# Substitutions in an antibody Fv against a DUF4926 protein

The target is a DUF4926 domain-containing protein from Acidobacteriaceae.

Target sequence (residues written without a prefix): MTPAERADLPSLTEKIVHLETVQGDKLMAKLLFVFDEGETPDLFCVEVERGQEGTWIEKPEAGYSILLADVASVKVEPNQ

Starting Fv (heavy chain H: and light chain L:, each numbered sequentially): VH: QVQLVQSGAEVKKPGSSVKVSCKASGYNALRYAMSWVRQAPGQGLEYLGYIFPGVGFKNYNEKFKGRVTITADKSTSTAYMELSSLRSEDTAVYYCARGLIRRPTRLDMDVWGQGTMVTVSS VL: DVVMTQSPLSLPVTLGQPASISCRSSQSLVHSNGDNGLNWFQQRPGQSPRRLIYKASNRDSGVPDRFSGSGSGTDFTLKISRVEAEDVGVYYCMQSLESPATFGQGTKLEIK

The two are predicted to dock like this:
Amino acid sequence: MTPAERADLPSLTEKIVHLETVQGDKLMAKLLFVFDEGETPDLFCVEVERGQEGTWIEKPEAGYSILLADVASVKVEPNQ
Amino acid sequence: QVQLVQSGAEVKKPGSSVKVSCKASGYNALRYAMSWVRQAPGQGLEYLGYIFPGVGFKNYNEKFKGRVTITADKSTSTAYMELSSLRSEDTAVYYCARGLIRRPTRLDMDVWGQGTMVTVSS
Amino acid sequence: DVVMTQSPLSLPVTLGQPASISCRSSQSLVHSNGDNGLNWFQQRPGQSPRRLIYKASNRDSGVPDRFSGSGSGTDFTLKISRVEAEDVGVYYCMQSLESPATFGQGTKLEIK
């Protein structure tokens, strides 16, 4: 991520995003928390899937933190 | 120093509820999940669920059919586990354990509380 | 639920000798990034559990280097190179890749 993209992450809280990791993982997730301080800056998200009628459904077993250093990109999903 | 201190032992009757507390100190409790695990006498360990207090995100073991409720008070850095409709087989030591929920391995349990004995007897 | 099976369930060992504990899962614990969601815990008599190993092979802080973890996928091993008296207790593996997190039955290590 660029410094500008990283600084913008808190504004994406509660939005559905396309998240890619530096390891090549691609996720559709709802961004819940950004902690851009200390020795291990991270975000907390929950994976989502498209429900019937176009809604987004959280996957209750797929909530976790990702180190900001491991995030390659975060893009807002336009169809929320 | 990271510490988890649990409330004291409880004796309960079948059909009642119990609420166990776990007070965290020595770290930023908003960054870590708090998990609950129990151990019946002479038995192994059983996961109950967790809360991520930073946003209140929760996960429960479905085996407990909604009998377990996990909460947190961010202002006191204290997590709670409430188990309702108690049965004799719920007699166990109940532990809290903190850990990160990191992709990909999800759930850690790197520091544990001292345990709370809950006895259910008629 | 992912079933975790430990072997042996009882492990008597002579002081100073090696010990080995096996843990097998009913499905692969490998995440798409190659990490394994497998942990090892030690529970000394009368104490709460203590984490020894995370991600199958990473020793936790303060854990003696005589403890090592290995394995991938469905088969995992905890080894103690030279058993000491303080190693007495019950050892548990735990998977944390799939919800709910699940534990093995435990292996009771005793000194002969």

Every structure and outcome here is a computed prediction, not a laboratory measurement.

## 1. H:F52V

H:F52V shrinks a CDR-H2 side chain that rests against the target's F33 and F44. Predicted affinity rises, and this variant becomes the template, the design on which further substitutions are made.

Valine keeps F44 but gives up F33, and H:R103 loses its salt bridge to E47. These losses do not explain the gain, though a compact side chain may fit more easily beside the target's rings.

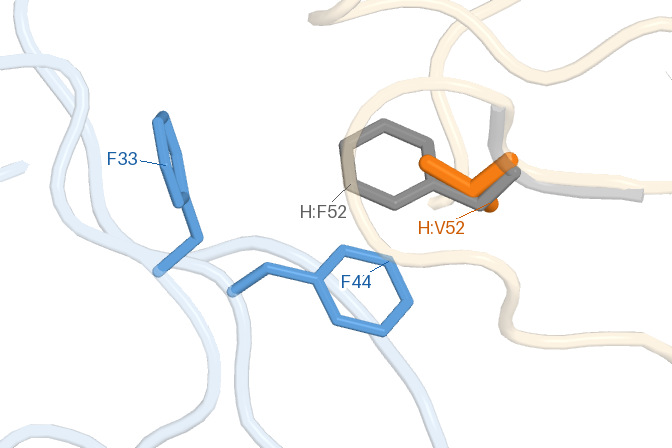
H:F52V, with the old side chain gray, the new one orange and target residues F33 and F44 blue. The close-ups each come from a single predicted structure, whose polar contacts are dashed; some don't hold up in repeat predictions, and the text doesn't count them.

## 2. H:K58V and H:R102H

H:K58V replaces a lysine that grazes P60. H:R102H replaces a CDR-H3 arginine that forms a salt bridge with D42, hydrogen-bonds to S65 and lies against L67. The variant is a far poorer predicted binder, so the template stays.

Valine makes no lasting contact, and histidine only brushes Y64 and S65, although H:R103 regains E47. Histidine is shorter than arginine and mostly neutral, so losing the D42 pairing is a likely cost.

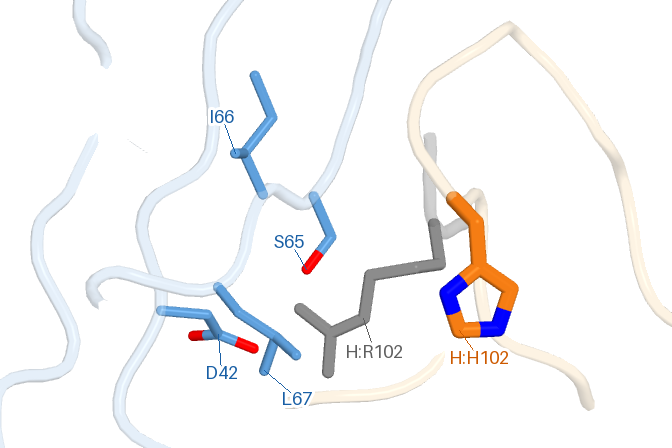
H:R102H with target residues D42, S65, I66 and L67.

## 3. H:R31N, H:R102K, H:R106H and L:N33Q

H:R31N replaces a CDR-H1 arginine that touches F35, hydrogen-bonds to T40 and pairs with D42. H:R102K alters another partner of D42, H:R106H replaces a hydrogen-bond donor to the E61 backbone, and L:N33Q lengthens a residue skimming Q23. Predicted affinity falls sharply, and the variant is dropped.

The Fv can no longer be placed reliably on the target. Removing so many arginines from an acidic site is a plausible cause, but no single substitution can be blamed.

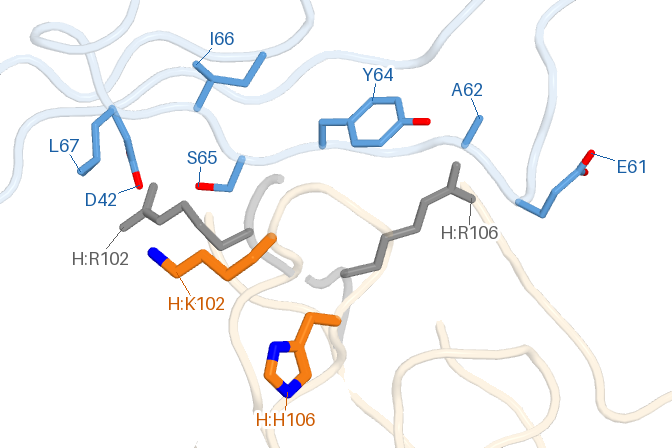
H:R102K and H:R106H with target residues including D42, E61, S65 and L67.

## 4. H:R103Y and L:S99M

H:R103Y replaces an arginine that pairs with D25, lies along L27, Y64 and I66, and bonds backbone to backbone with S65. L:S99M changes a CDR-L3 residue in faint contact with E61. The pair outperforms the template in silico and is carried forward.

Tyrosine preserves the packing and backbone bond, and its hydroxyl hydrogen-bonds to D25. Methionine still only grazes E61. The ring may suit this partly hydrophobic patch, though neither substitution is tested alone.

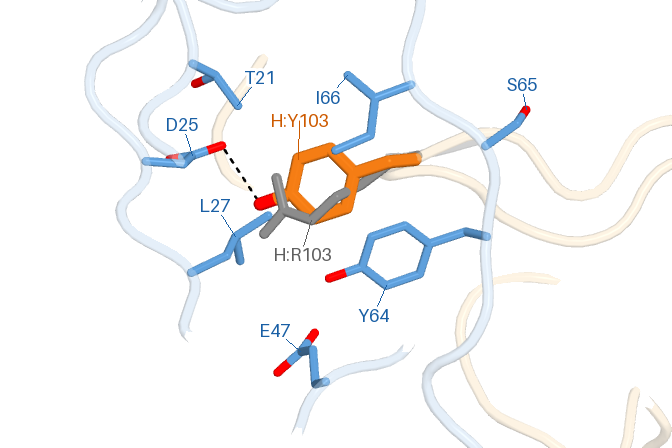
H:R103Y with target residues including D25, L27, Y64 and I66.

## 5. H:V55L and H:R102Y

H:V55L enlarges a CDR-H2 residue nestled against L32, F33 and F44, while H:R102Y replaces the arginine bonded to D42 and S65. Together they are expected to reduce affinity greatly, and neither is kept.

Leucine loses L32. Tyrosine touches S65 and L67 but cannot form a salt bridge, and neighbouring H:I101 loses contact with Y64. As in variant 2, the missing charge beside D42 probably contributes.

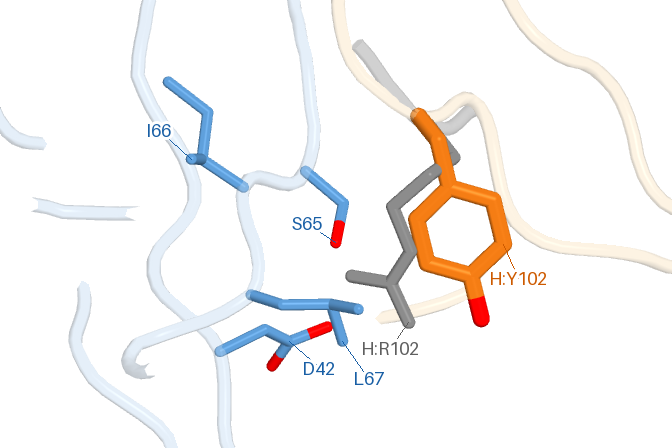
H:R102Y with target residues D42, S65, I66 and L67.

## 6. H:Y103R and H:P104F

H:Y103R removes the tyrosine spanning D25, L27, Y64 and I66, and H:P104F replaces an adjacent proline with no persistent target contact. The variant underperforms in silico, leaving the template unchanged.

Arginine recovers the D25 salt bridge but lacks the I66 contact and the backbone bond to S65. Phenylalanine merely brushes D25. Arginine made the missing contacts earlier, so removing the proline may have altered the loop's shape.

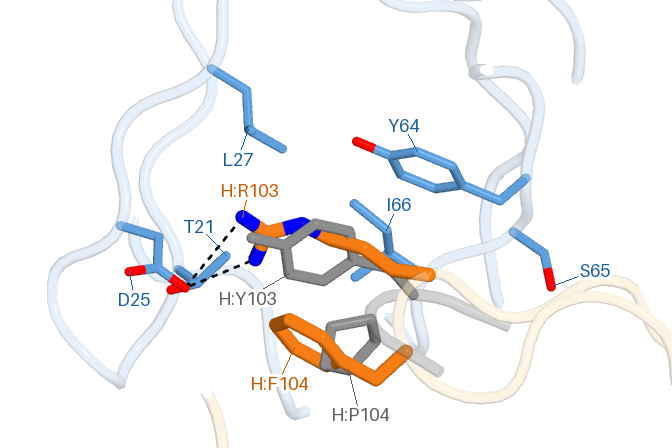
H:Y103R and H:P104F with target residues including D25, L27, Y64 and S65.

## 7. H:Y103P

H:Y103P puts proline in place of the same tyrosine, whose backbone pairs with S65. This is expected to hurt severely and is not retained.

No dependable binding arrangement emerges. Proline has no backbone NH, restricts the chain's geometry and lacks the reach of tyrosine or arginine, any of which could undermine the fit along the target's strand.

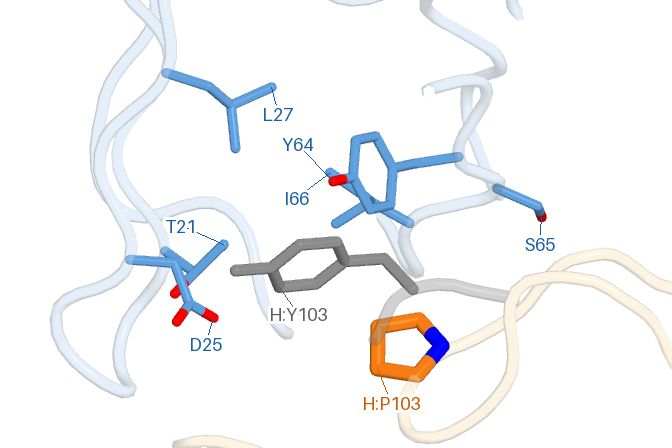
H:Y103P with target residues including D25, Y64, S65 and I66.

## 8. H:L30E, H:V52I, H:M109F and L:M99F

H:L30E changes a residue lightly touching F35, and H:V52I enlarges the valine against F44. H:M109F alters a position without steady target contact, and L:M99F one that skims E61. Predicted affinity falls steeply, and the template stands.

Isoleucine still meets F44, glutamate makes no lasting contact, and the phenylalanines gain nothing. H:I101 loses a hydrogen bond to S65. The contacts leave the size of the drop unexplained, though crowding or added negative charge could contribute.

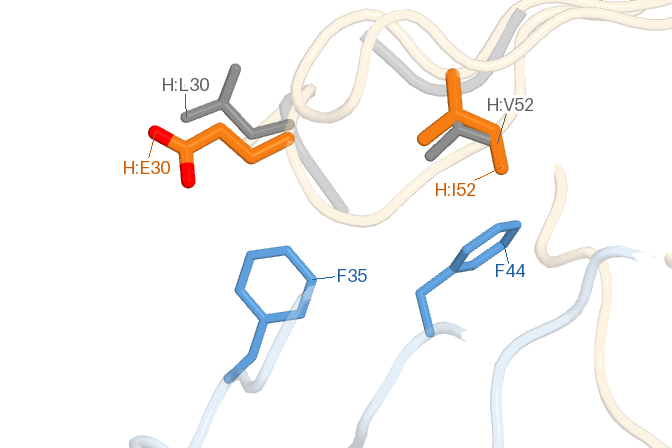
H:V52I and H:L30E with target residues F35 and F44.

## 9. H:F57Y, H:I101L, H:R106L and H:M109F

H:F57Y adds a hydroxyl to a ring contacting L32, F44, V46, P60 and G63. H:I101L reshapes a residue that touches Y64 and bonds through its backbone to S65. H:R106L removes a donor to the E61 backbone, and H:M109F again changes a noncontacting position. The result is a poorer predicted binder and is set aside.

Tyrosine bonds to the G63 backbone but loses L32 and P60. Both leucines touch Y64, and H:L101 also reaches F44. The lost ring packing and E61 bond may outweigh the additions.

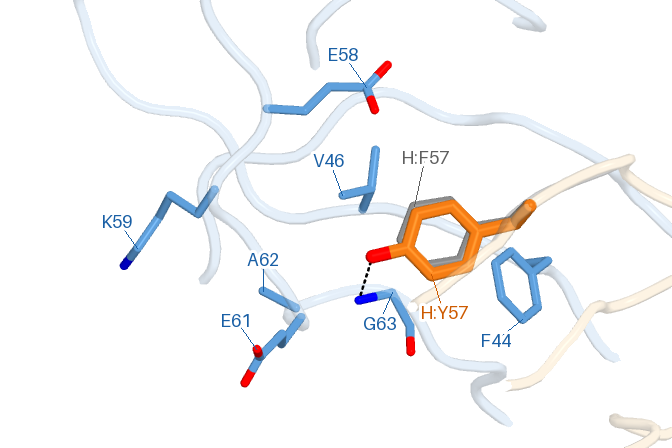
H:F57Y with target residues including F44, V46 and G63.

## 10. H:L100P, H:Y103R, H:P104F and L:M99S

H:L100P and H:P104F move a proline between CDR-H3 positions that make no steady target contact. H:Y103R replaces the tyrosine bonded to D25, and L:M99S the methionine grazing E61. The combination is expected to enhance affinity and becomes the template.

Arginine forms salt bridges with D25 and E47 and touches Y64, while serine rests against E61 and bonds to it through its own backbone. H:I101 shifts its packing from Y64 to F44 and S65.

Compare variant 6: adding H:L100P and L:M99S turns a predicted loss into a gain. Proline may steady a useful loop shape, but its effect cannot be separated from the serine's.

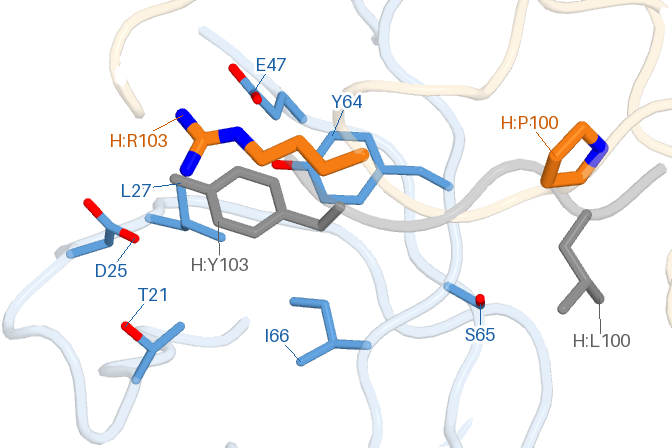
H:Y103R and H:L100P with target residues including D25, E47 and Y64.

## 11. H:I101L

H:I101L alone replaces the isoleucine that now sits against F44 and S65. Predicted affinity falls, so isoleucine stays.

Leucine retains F44 and the backbone bond to S65 but no longer fits closely against that serine. Because the side chains are isomers, shape is the likely issue: isoleucine branches nearer the backbone and favors an extended chain.

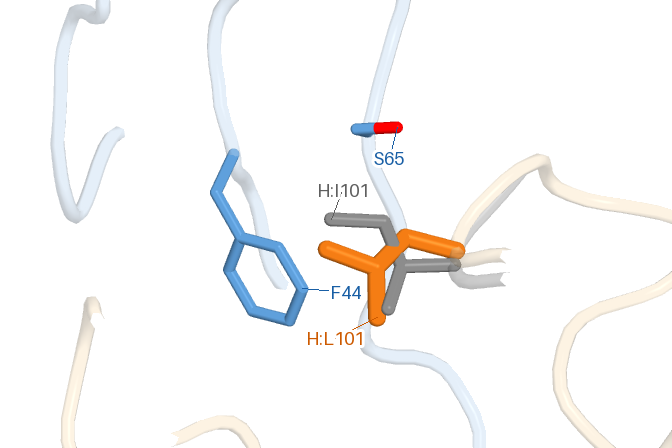
H:I101L with target residues F44 and S65.

## 12. H:I101P and L:E98Q

H:I101P replaces the isoleucine whose backbone pairs with S65, and L:E98Q neutralizes a negative charge close to the target's E61. The variant underperforms badly in silico and is discarded.

The prediction settles on no trustworthy complex. Proline probably disrupts the backbone pairing, masking any benefit from reduced repulsion.

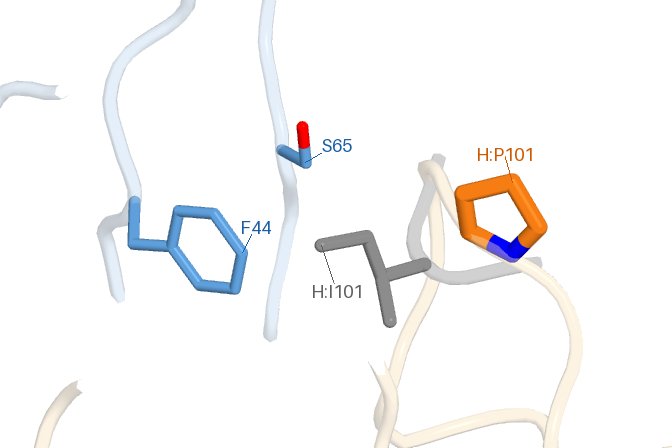
H:I101P with target residues F44 and S65.

## 13. H:I101P and H:R103Y

H:I101P, at the contact with F44 and S65, now accompanies H:R103Y, which replaces the partner of D25 and E47. This is a much poorer predicted binder, and the template holds.

The Fv's placement is again uncertain. Tyrosine was accommodated in variant 4, albeit in a different loop, so suspicion falls mainly on the proline shared with variant 12.

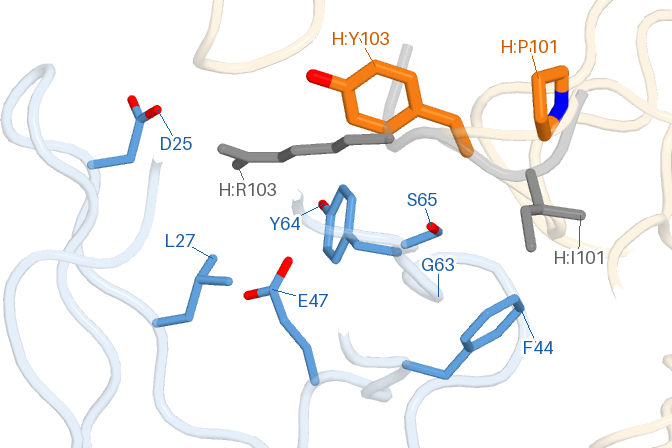
H:R103Y and H:I101P with target residues including D25, F44, E47 and S65.

## 14. H:F57Y, H:I101T, H:R102I and H:R106S

H:F57Y and H:I101T add polarity to residues touching F44. H:R102I removes a partner of D42, and H:R106S shortens a residue contacting E61 and Y64. The set is expected to reduce affinity substantially and is not adopted.

The Fv shifts on the target. Serine bonds to the backbone of P60, E61 and G63, and tyrosine to E58, but threonine loses steady contact and isoleucine only grazes S65. H:R103 also loses D25. The new hydrogen bonds apparently cannot replace the salt bridges and strand pairing.

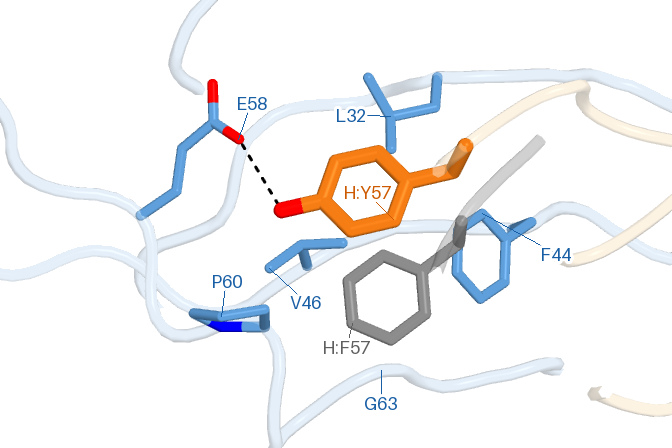
H:F57Y with target residues including L32, F44, V46, E58 and P60.

## 15. H:R103W

H:R103W alone replaces the arginine that pairs with D25 and E47 and touches Y64. Predicted affinity falls markedly, so arginine remains.

Tryptophan covers L27, Y64 and I66 and makes the backbone bond to S65. However, the salt bridges vanish, as do hydrogen bonds from H:N59 to P60 and H:R106 to E61. Unlike arginine and the tyrosine of variant 4, it makes no polar bond to D25, which may matter more than extra packing.

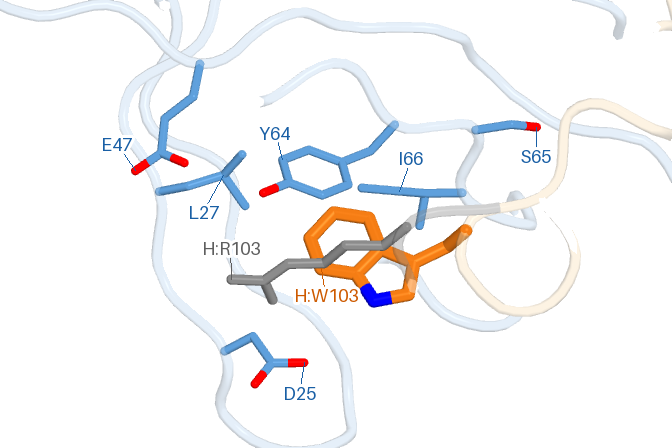
H:R103W with target residues including D25, L27, E47 and Y64.

## 16. H:V55I, H:F57I, H:K58N and H:R103S

H:V55I and H:F57I reshape residues that together cover L32, F33, F35, F44 and V46. H:K58N changes the lysine skimming P60, and H:R103S shortens the partner of D25 and E47. These substitutions are expected to hurt greatly, and none is kept.

With no reliable complex to inspect, the cause is uncertain. Serine is probably too short to reach the acids, and the isoleucines may fit the hydrophobic patch poorly.

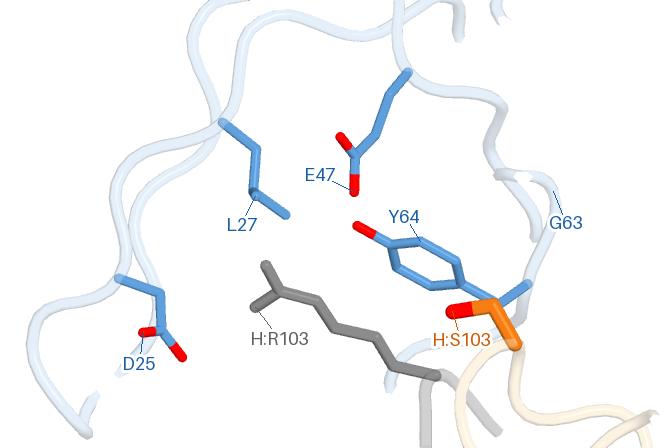
H:R103S, laid onto the template's pose, with target residues including D25, E47 and Y64.

## The resulting design

Variant 10 ranks highest and is a far better predicted binder than the starting Fv. Its net substitutions are H:F52V, H:L100P and H:P104F.

Final sequence: VH: QVQLVQSGAEVKKPGSSVKVSCKASGYNALRYAMSWVRQAPGQGLEYLGYIVPGVGFKNYNEKFKGRVTITADKSTSTAYMELSSLRSEDTAVYYCARGPIRRFTRLDMDVWGQGTMVTVSS VL: DVVMTQSPLSLPVTLGQPASISCRSSQSLVHSNGDNGLNWFQQRPGQSPRRLIYKASNRDSGVPDRFSGSGSGTDFTLKISRVEAEDVGVYYCMQSLESPATFGQGTKLEIK

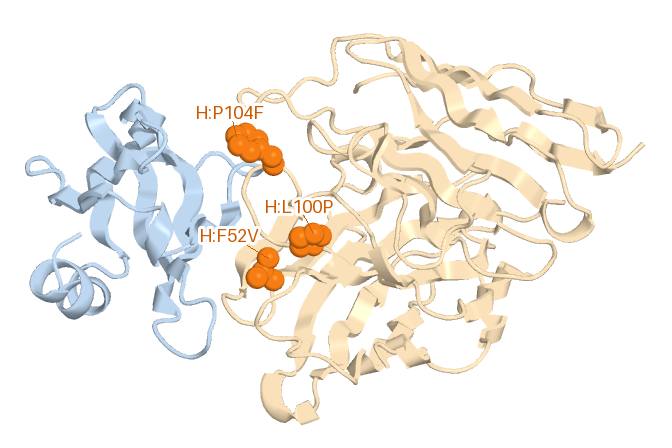
The whole final complex, with the target pale blue, the binder pale orange and side chains that differ from the start as orange spheres.

## What this target wants from a binder

The predictions favor arginines facing the target's acidic residues: H:R31 and H:R102 at D42, and H:R103 at D25 and E47. Tyrosine at H:103 also serves in the earlier loop, where it still bonds to D25. H:N59, H:R106 and L:S99 add hydrogen bonds around P60 and E61.

On the hydrophobic patch around F33 and F44, they favor compact H:V52 and H:V55 beside aromatic H:F57. They prefer isoleucine to leucine at H:101, with its backbone paired to S65.

They disfavor proline at H:101 or H:103, although the best design has one at H:100, and they disfavor tryptophan at H:103. Every variant that replaces H:R102 is also a far poorer predicted binder, though each carries other substitutions, so that arginine is best left in place.